The surface this binder covers is a stretch of β-strands and adjoining loops on large ribosomal subunit protein bL21 from Holospora, where hydrophobic side chains lie among charged ones. The binder is a nanobody, numbered sequentially along its chain rather than by an antibody scheme.

Target sequence: MYTVLKTGGKQYRVEQGRFLDVERLPCSVGDVLNLDGWSIQLEGAVLPAKILAVSLGEIKSKKVLIFKKKRRHNYRRKRGHRQVLTRVRIESIEI

Starting nanobody: QVQLQESGGGLVQPGGSLRLSCSASGSVSSFNLAGWYRQALGKQRELVANIHSNGNIYYIDSVKGRFTISRDNAKNMVYLQMNSLKPEDTAVYFCNALIPPLGYNDEPGDYWGQGTQVTVSS

This is the structural model for those sequences.
Amino acid sequence: MYTVLKTGGKQYRVEQGRFLDVERLPCSVGDVLNLDGWSIQLEGAVLPAKILAVSLGEIKSKKVLIFKKKRRHNYRRKRGHRQVLTRVRIESIEI
Amino acid sequence: QVQLQESGGGLVQPGGSLRLSCSASGSVSSFNLAGWYRQALGKQRELVANIHSNGNIYYIDSVKGRFTISRDNAKNMVYLQMNSLKPEDTAVYFCNALIPPLGYNDEPGDYWGQGTQVTVSS
């Protein structure tokens, strides 16, 4: 059996007590989030799941430099980009 | 490196009050997020309340208006004042503290105490 969290148009495999970084959610640090997902049973049945999580706040993803030219330094700004994610801890999974 | 110890549990009658305390020992600079959880016999552990270093506080609906979480950052203490206790509040109560990651890819430090029994019975 495993559980899939769906949020922000993405899917994440989750377990109680695990931390993960998801697409940004409208929440503050410490907020309790009721998220939706599915539990995939050992026999293959798919059941809706309610996933309780605690927000740990916003975190920036690993810096990604997007640079497509031949590395000439011609005053063009190269800008690091980090997506803003919400870090959560999975508190419980209810089927 | 960090150890949490709860105290203040016990047996009380319905409508009674208890105050739980959680102390941290070891090399603790501060809690980023601290909270209380409880686990009743045969049930999963559930969040009761948490408090962030910025002052934000959360309670589950079943304890709102009855429980008050607070912290003393200078002493690395977290408290849970429990009033108007009900039999359904009977559980082992655990203190939890989260310390933010030092590096970008580090997982938060997740610390738990051993628990203190709270029993509400006539």

Structures and outcomes here are computed, not measured: each mutation's effect is inferred from a model of the complex.

At the start, the nanobody's CDR2 lies against target V29, G30 and V32. Its CDR3 covers target F19, L56, R87 and R89 and reaches K60 and K62, while framework Y37 hydrogen-bonds to target R89 and E91. Mutations always refer to the nanobody, and each candidate is made from, and compared with, the best design so far.

## Candidate 1

How would H52F/Y104L change engagement with the target? It is predicted to weaken it. Originally, CDR2's H52 rests on target V29, and CDR3's Y104 on target K60 and K62. Both replacements remove polar groups, and leucine also gives up a ring that can lie along lysine side chains. The model cannot place this candidate reliably, so neither mutation can be singled out.

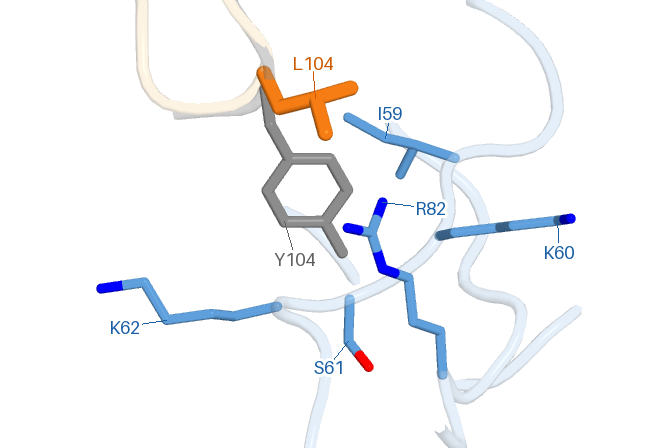
Y104L overlaid on the earlier pose near target K60 and K62, with old side chains gray, new ones orange and target residues blue. Throughout, dashed lines are the polar contacts of just the one model drawn; only those that persist from model to model count as bonds in the text.

## Candidate 2

Is predicted binding increased, decreased or unchanged by H52F/N56K/G109D? Increased. In CDR2, F52 extends the histidine's contact with target V29 to G30 and L56, a patch suited to a nonpolar ring. N56 only grazed the target, whereas K56 hydrogen-bonds to the V29 backbone, lies against G30 and forms a salt bridge with D31. CDR3 position 109 makes no lasting contact either way, and nanobody L98 loses touch with target R89.

The CDR2 contacts plausibly explain the gain, though neither is tested alone. All three mutations carry forward.

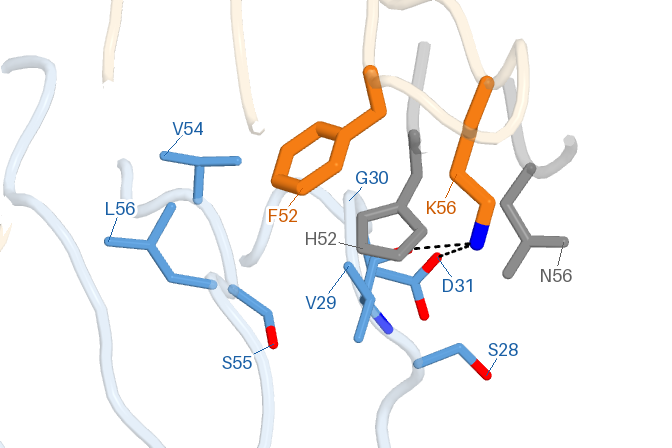
H52F/N56K beside target V29, G30, D31 and L56.

## Candidate 3

In which direction does L33T/N105D push predicted binding? Sharply downward, leaving no dependable pose. CDR1's L33 had only brushed target V54, L56 and R89, and CDR3's N105 target R87. Such light contacts do not explain so large a drop, although threonine may shield the hydrophobic patch less well.

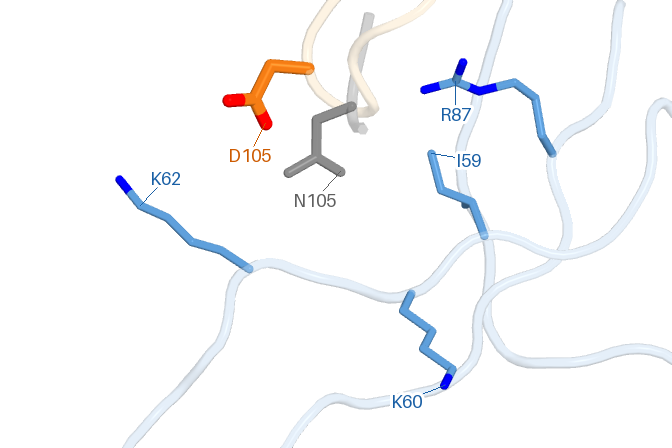
N105D overlaid on the earlier pose near target K60, K62 and R87.

## Candidate 4

What would Y58I/N105M do to engagement? The model predicts a large loss and settles on no clear arrangement. CDR2's Y58 had rested on target V32, and isoleucine may lack the ring's reach and breadth. Methionine also replaces a polar side chain near target R87, so the cause remains uncertain.

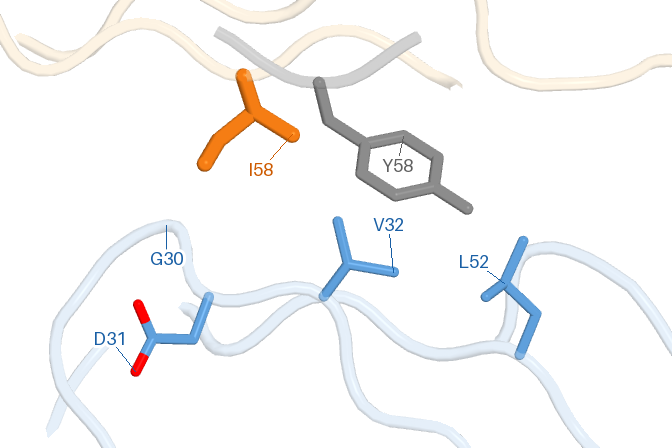
Y58I near target V32 and L52.

## Candidate 5

Does N96D/Y104K/D106E increase predicted binding, decrease it or leave it unchanged? It decreases it greatly, and the pose becomes uncertain. In CDR3, N96 had hydrogen-bonded to target R89, and D106 through its backbone to R87. Y104 had lain against target K60, S61, K62 and R82 and hydrogen-bonded to the K62 backbone. Lysine may be unwelcome in that basic area, or aspartate may disturb the arrangement around R89.

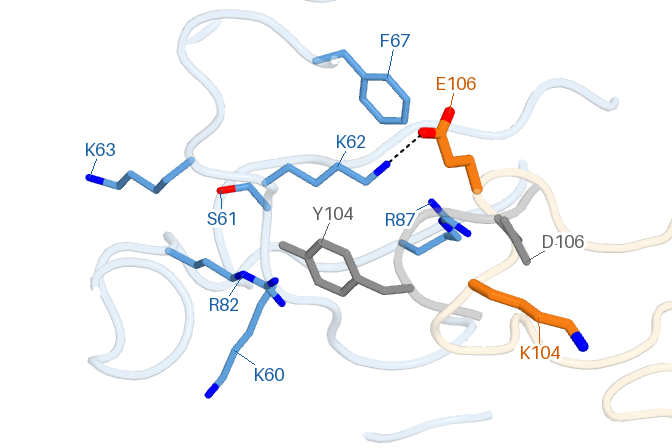
Y104K/D106E near target K60, K62, R82 and R87.

## Candidate 6

Which way does Y104L/D106R move predicted binding? It stays about where it was, and the best design so far is retained. L104 loses the tyrosine's contacts, suggesting that they are dispensable here. R106 keeps the hydrogen bond to target R87 despite reversing the charge, which makes sense for a bond made through the backbone.

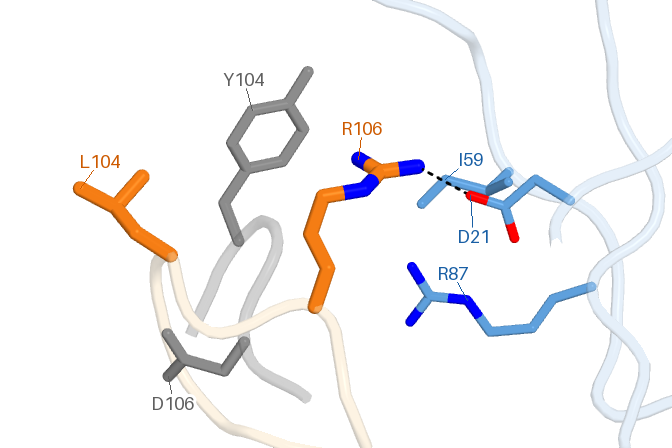
Y104L/D106R near target D21, I59 and R87, with the old binder overlaid on the new pose.

## Candidate 7

How would L33T/Y104E/D106Y alter engagement? It is expected to weaken it severely, with no trustworthy placement. Glutamate might seem suited to the target lysines around position 104, and tyrosine could in principle keep the backbone bond from 106 to R87. L33T recurs from candidate 3, making the loss of leucine near target V54 and L56 a suspect, though an unproven one.

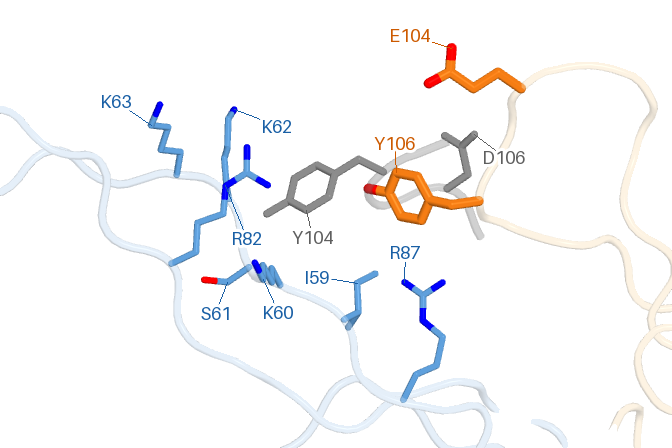
Y104E/D106Y overlaid on the earlier pose near target K60, K62 and R87.

## Candidate 8

Is predicted binding higher, lower or unchanged with E107S/P108G? Much lower, and the model finds no convincing fit. In CDR3, P108 had rested on target F19, which E107 only skimmed. Proline offers an aromatic ring a nonpolar face and also stiffens a loop. Glycine does neither, which may account for the loss.

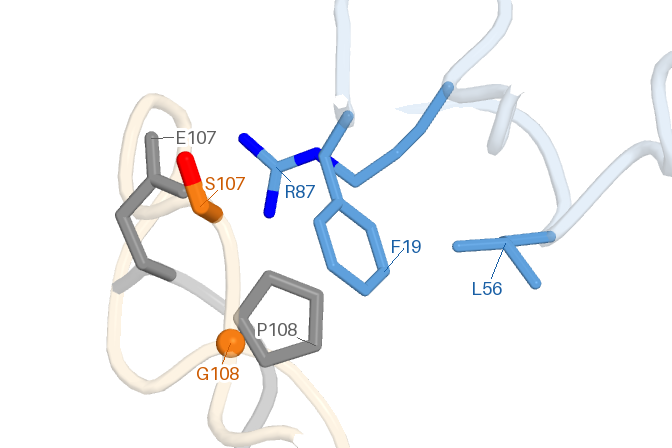
E107S/P108G near target F19, L56 and R87.

## Candidate 9

Where does L33V/Y104N/N105I push predicted binding? Far downward, with the pose unresolved. Valine shortens the side chain near target V54 and L56, asparagine removes the ring beside K62, and isoleucine adds a nonpolar branch near R87. Since candidate 6 tolerates losing that ring, the other mutations deserve suspicion too.

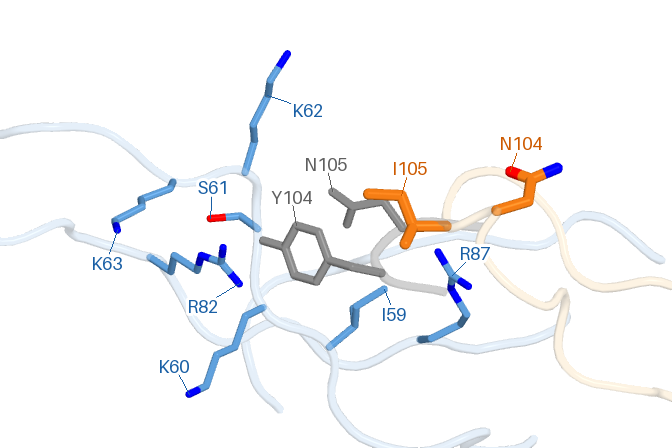
Y104N/N105I overlaid on the earlier pose near target K60, K62 and R87.

## Candidate 10

How does Y104R/N105G affect engagement? The prediction is essentially unchanged, and neither mutation is kept. R104 trades the tyrosine's contacts for a position near the like charge of target R82, while G105 still grazes R87. Positive charge at 104 therefore seems insufficient to explain candidate 5.

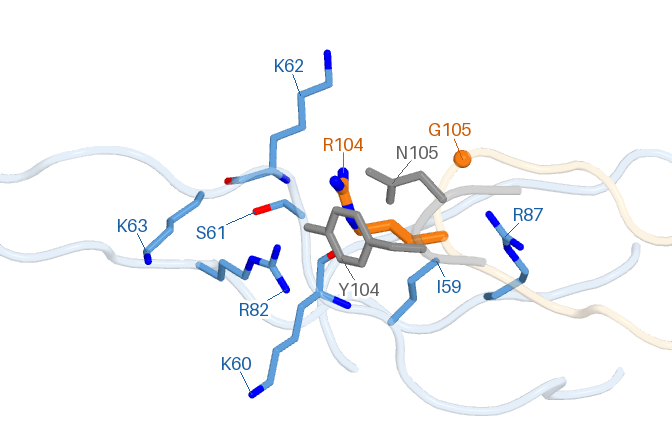
Y104R/N105G near target K62, R82 and R87.

## Candidate 11

Would L33I/F52N/L98E increase, decrease or preserve predicted binding? It decreases it, and no reliable pose emerges. F52 had covered target V29, G30 and L56, and CDR3's L98 had covered F19 and L56. Asparagine and glutamate are probably poor partners for these nonpolar surfaces. The subtler reshaping of L33 cannot be judged separately.

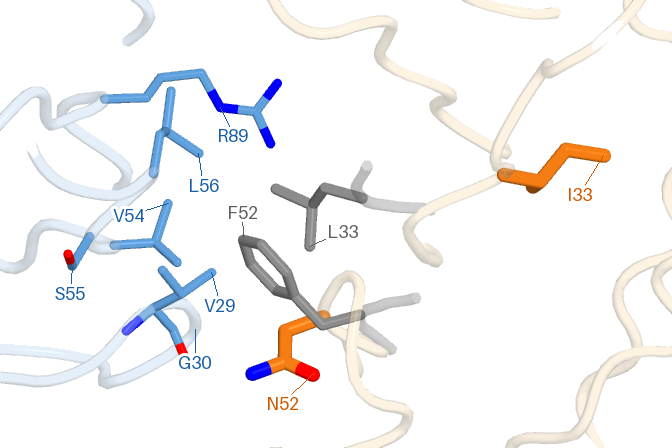
F52N/L33I overlaid on the earlier pose near target V29, G30, V54 and L56.

## Candidate 12

In which direction does F52Y/N54T send predicted binding? Downward, with the placement in doubt. Tyrosine adds a hydroxyl to the ring that sat against target V29, G30 and L56, where it may find no partner. Threonine introduces branching at a CDR2 position that lightly touched V29. Either could unsettle the loop.

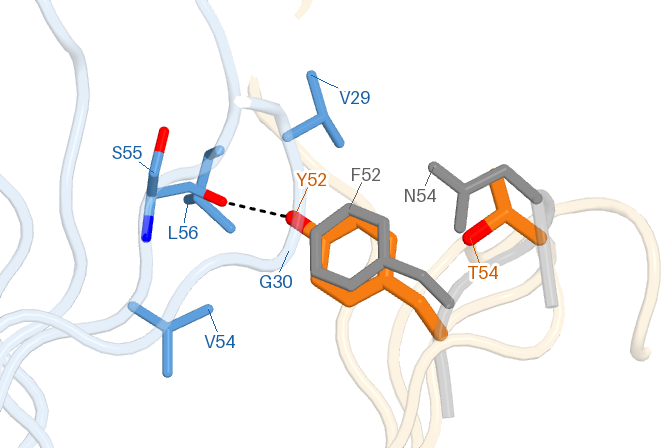
F52Y/N54T near target V29, G30 and L56.

## Candidate 13

How would F52L/P108T change engagement? It is predicted to weaken it greatly, leaving no credible pose. Leucine stays hydrophobic but lacks the flat face that covered target V29, G30 and L56. Threonine replaces the proline on target F19. Disturbing both patches together may be too costly.

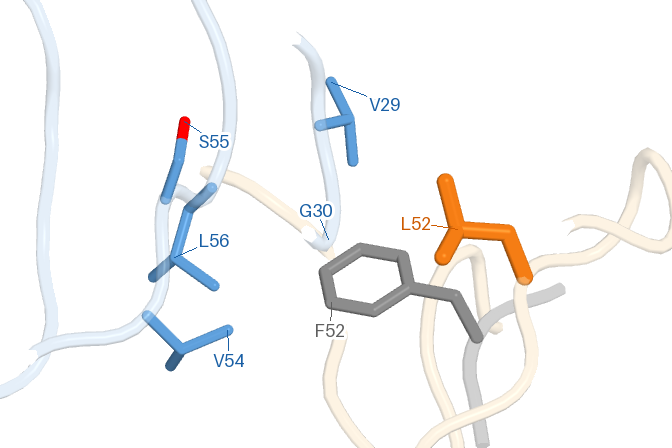
F52L near target V29, G30 and L56.

## Candidate 14

Is predicted binding increased, decreased or unchanged by L98V/P100A? Increased. In CDR3, V98 keeps the contact with target F19 but gives up L56, which A100 takes over where proline had no lasting contact. Nanobody P101 gains a backbone hydrogen bond to target R87, and L102 settles against G57 and I59, although Y104 leaves K60.

A smaller side chain and a freer backbone may let the loop lie closer to the target strand. Both mutations carry forward.

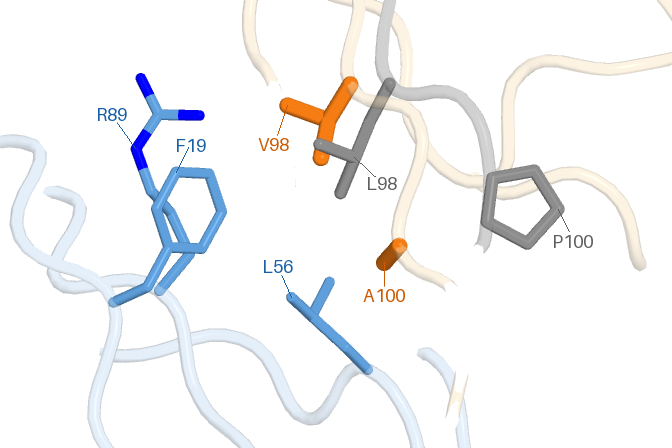
L98V/P100A beside target F19, L56 and R89.

## Candidate 15

Which way does Y58G/Y104W push predicted binding? Steeply downward. W104 touches target S61 and K62 much as tyrosine did, but G58 abandons target V32 and L52. Nanobody N54 and K56 lose their hydrogen bonds to the V29 backbone, and L102 leaves G57, though F52 gains target V54. Together with candidate 4, this suggests that the ring of Y58 helps seat CDR2.

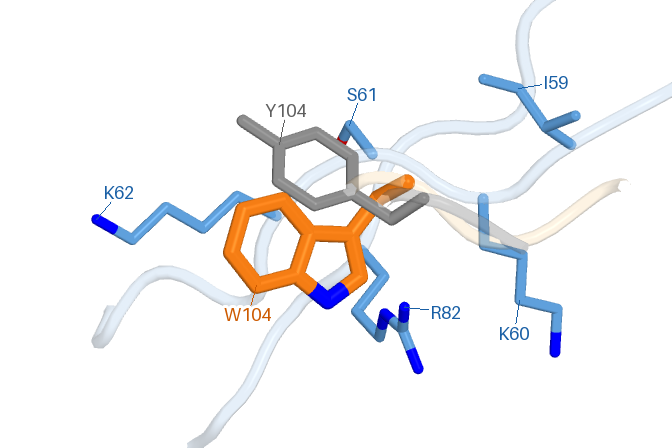
Y104W near target S61 and K62.

## Candidate 16

What would P101Y/P108T/D110E do to engagement? The model expects it to weaken. T108 still touches target F19 and hydrogen-bonds to R87, while E110 preserves the F19 contact and the salt bridge with R89. However, Y101 loses the backbone bond to R87, nanobody A100 leaves L56, and Y104 leaves S61 and K62. The bulky tyrosine may displace this part of CDR3.

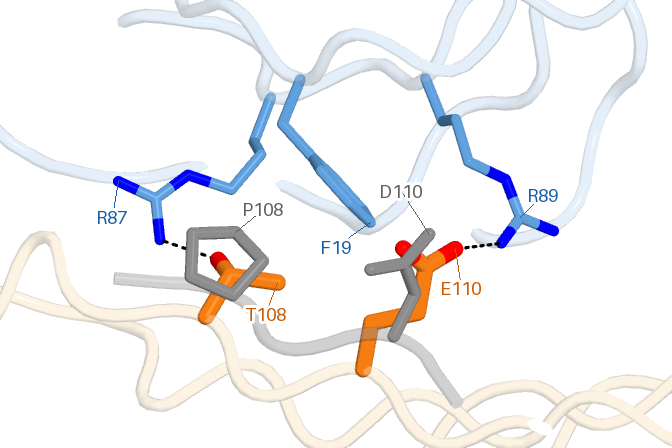
P108T/D110E beside target F19, R87 and R89.

## Candidate 17

Does P101N/D106E raise predicted binding, lower it or leave it unchanged? It raises it. Both positions keep their backbone hydrogen bonds to target R87. Nanobody A100 adds its own, L102 comes to rest against R87, and L33 closes onto target L56. Because the gains lie at neighboring or distant positions, they may reflect a better-seated loop. Both mutations are kept.

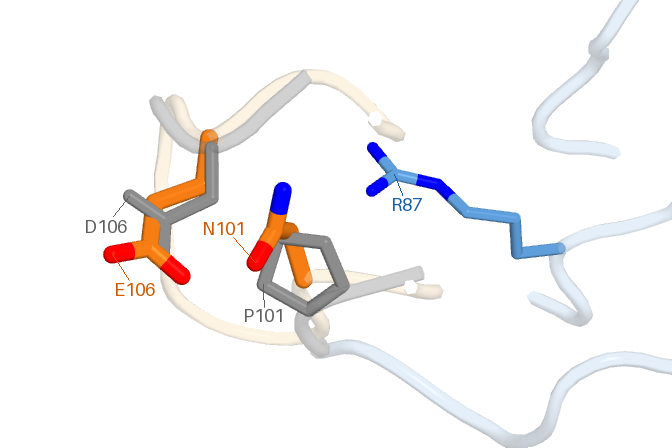
P101N/D106E beside target R87.

## What the target wants

Candidate 17 is the best design overall, with a confidently modelled interface and far better predicted binding than the start. It carries H52F/N56K/L98V/P100A/P101N/D106E/G109D.

Final nanobody: QVQLQESGGGLVQPGGSLRLSCSASGSVSSFNLAGWYRQALGKQRELVANIFSNGKIYYIDSVKGRFTISRDNAKNMVYLQMNSLKPEDTAVYFCNAVIANLGYNEEPDDYWGQGTQVTVSS

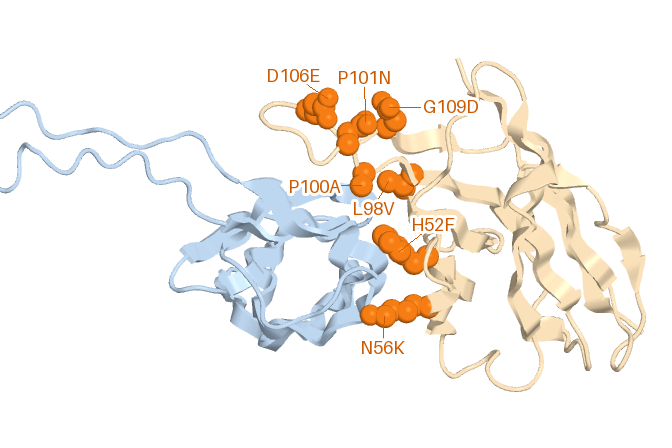
The final complex, with the target pale blue, the binder pale orange and side chains that differ from the start shown as orange spheres.

In CDR2, the predictions favor phenylalanine at 52 against target V29, G30 and L56, tyrosine at 58 against V32 and L52, and lysine at 56 beside D31. N54 and K56 both hydrogen-bond to the V29 backbone. In CDR1, they favor leucine at 33, over target V54 and L56.

In CDR3, they favor compact nonpolar residues, with V98 and P108 on target F19 and A100 on L56, followed by L102 against G57 and I59. Target R87 is held by the backbone at 100, 101 and 106, so loop shape probably matters more there than charge. Target R89 pairs with nanobody N96 and D110, and target E91 with Y37. Position 104 appears more forgiving.

The predictions discourage removing the rings at 52 and 58, putting polar groups on the hydrophobic patches, placing β-branched residues at 33, adding bulk at 101 and replacing P108. Each of these changes comes with other mutations, so each warning remains an inference.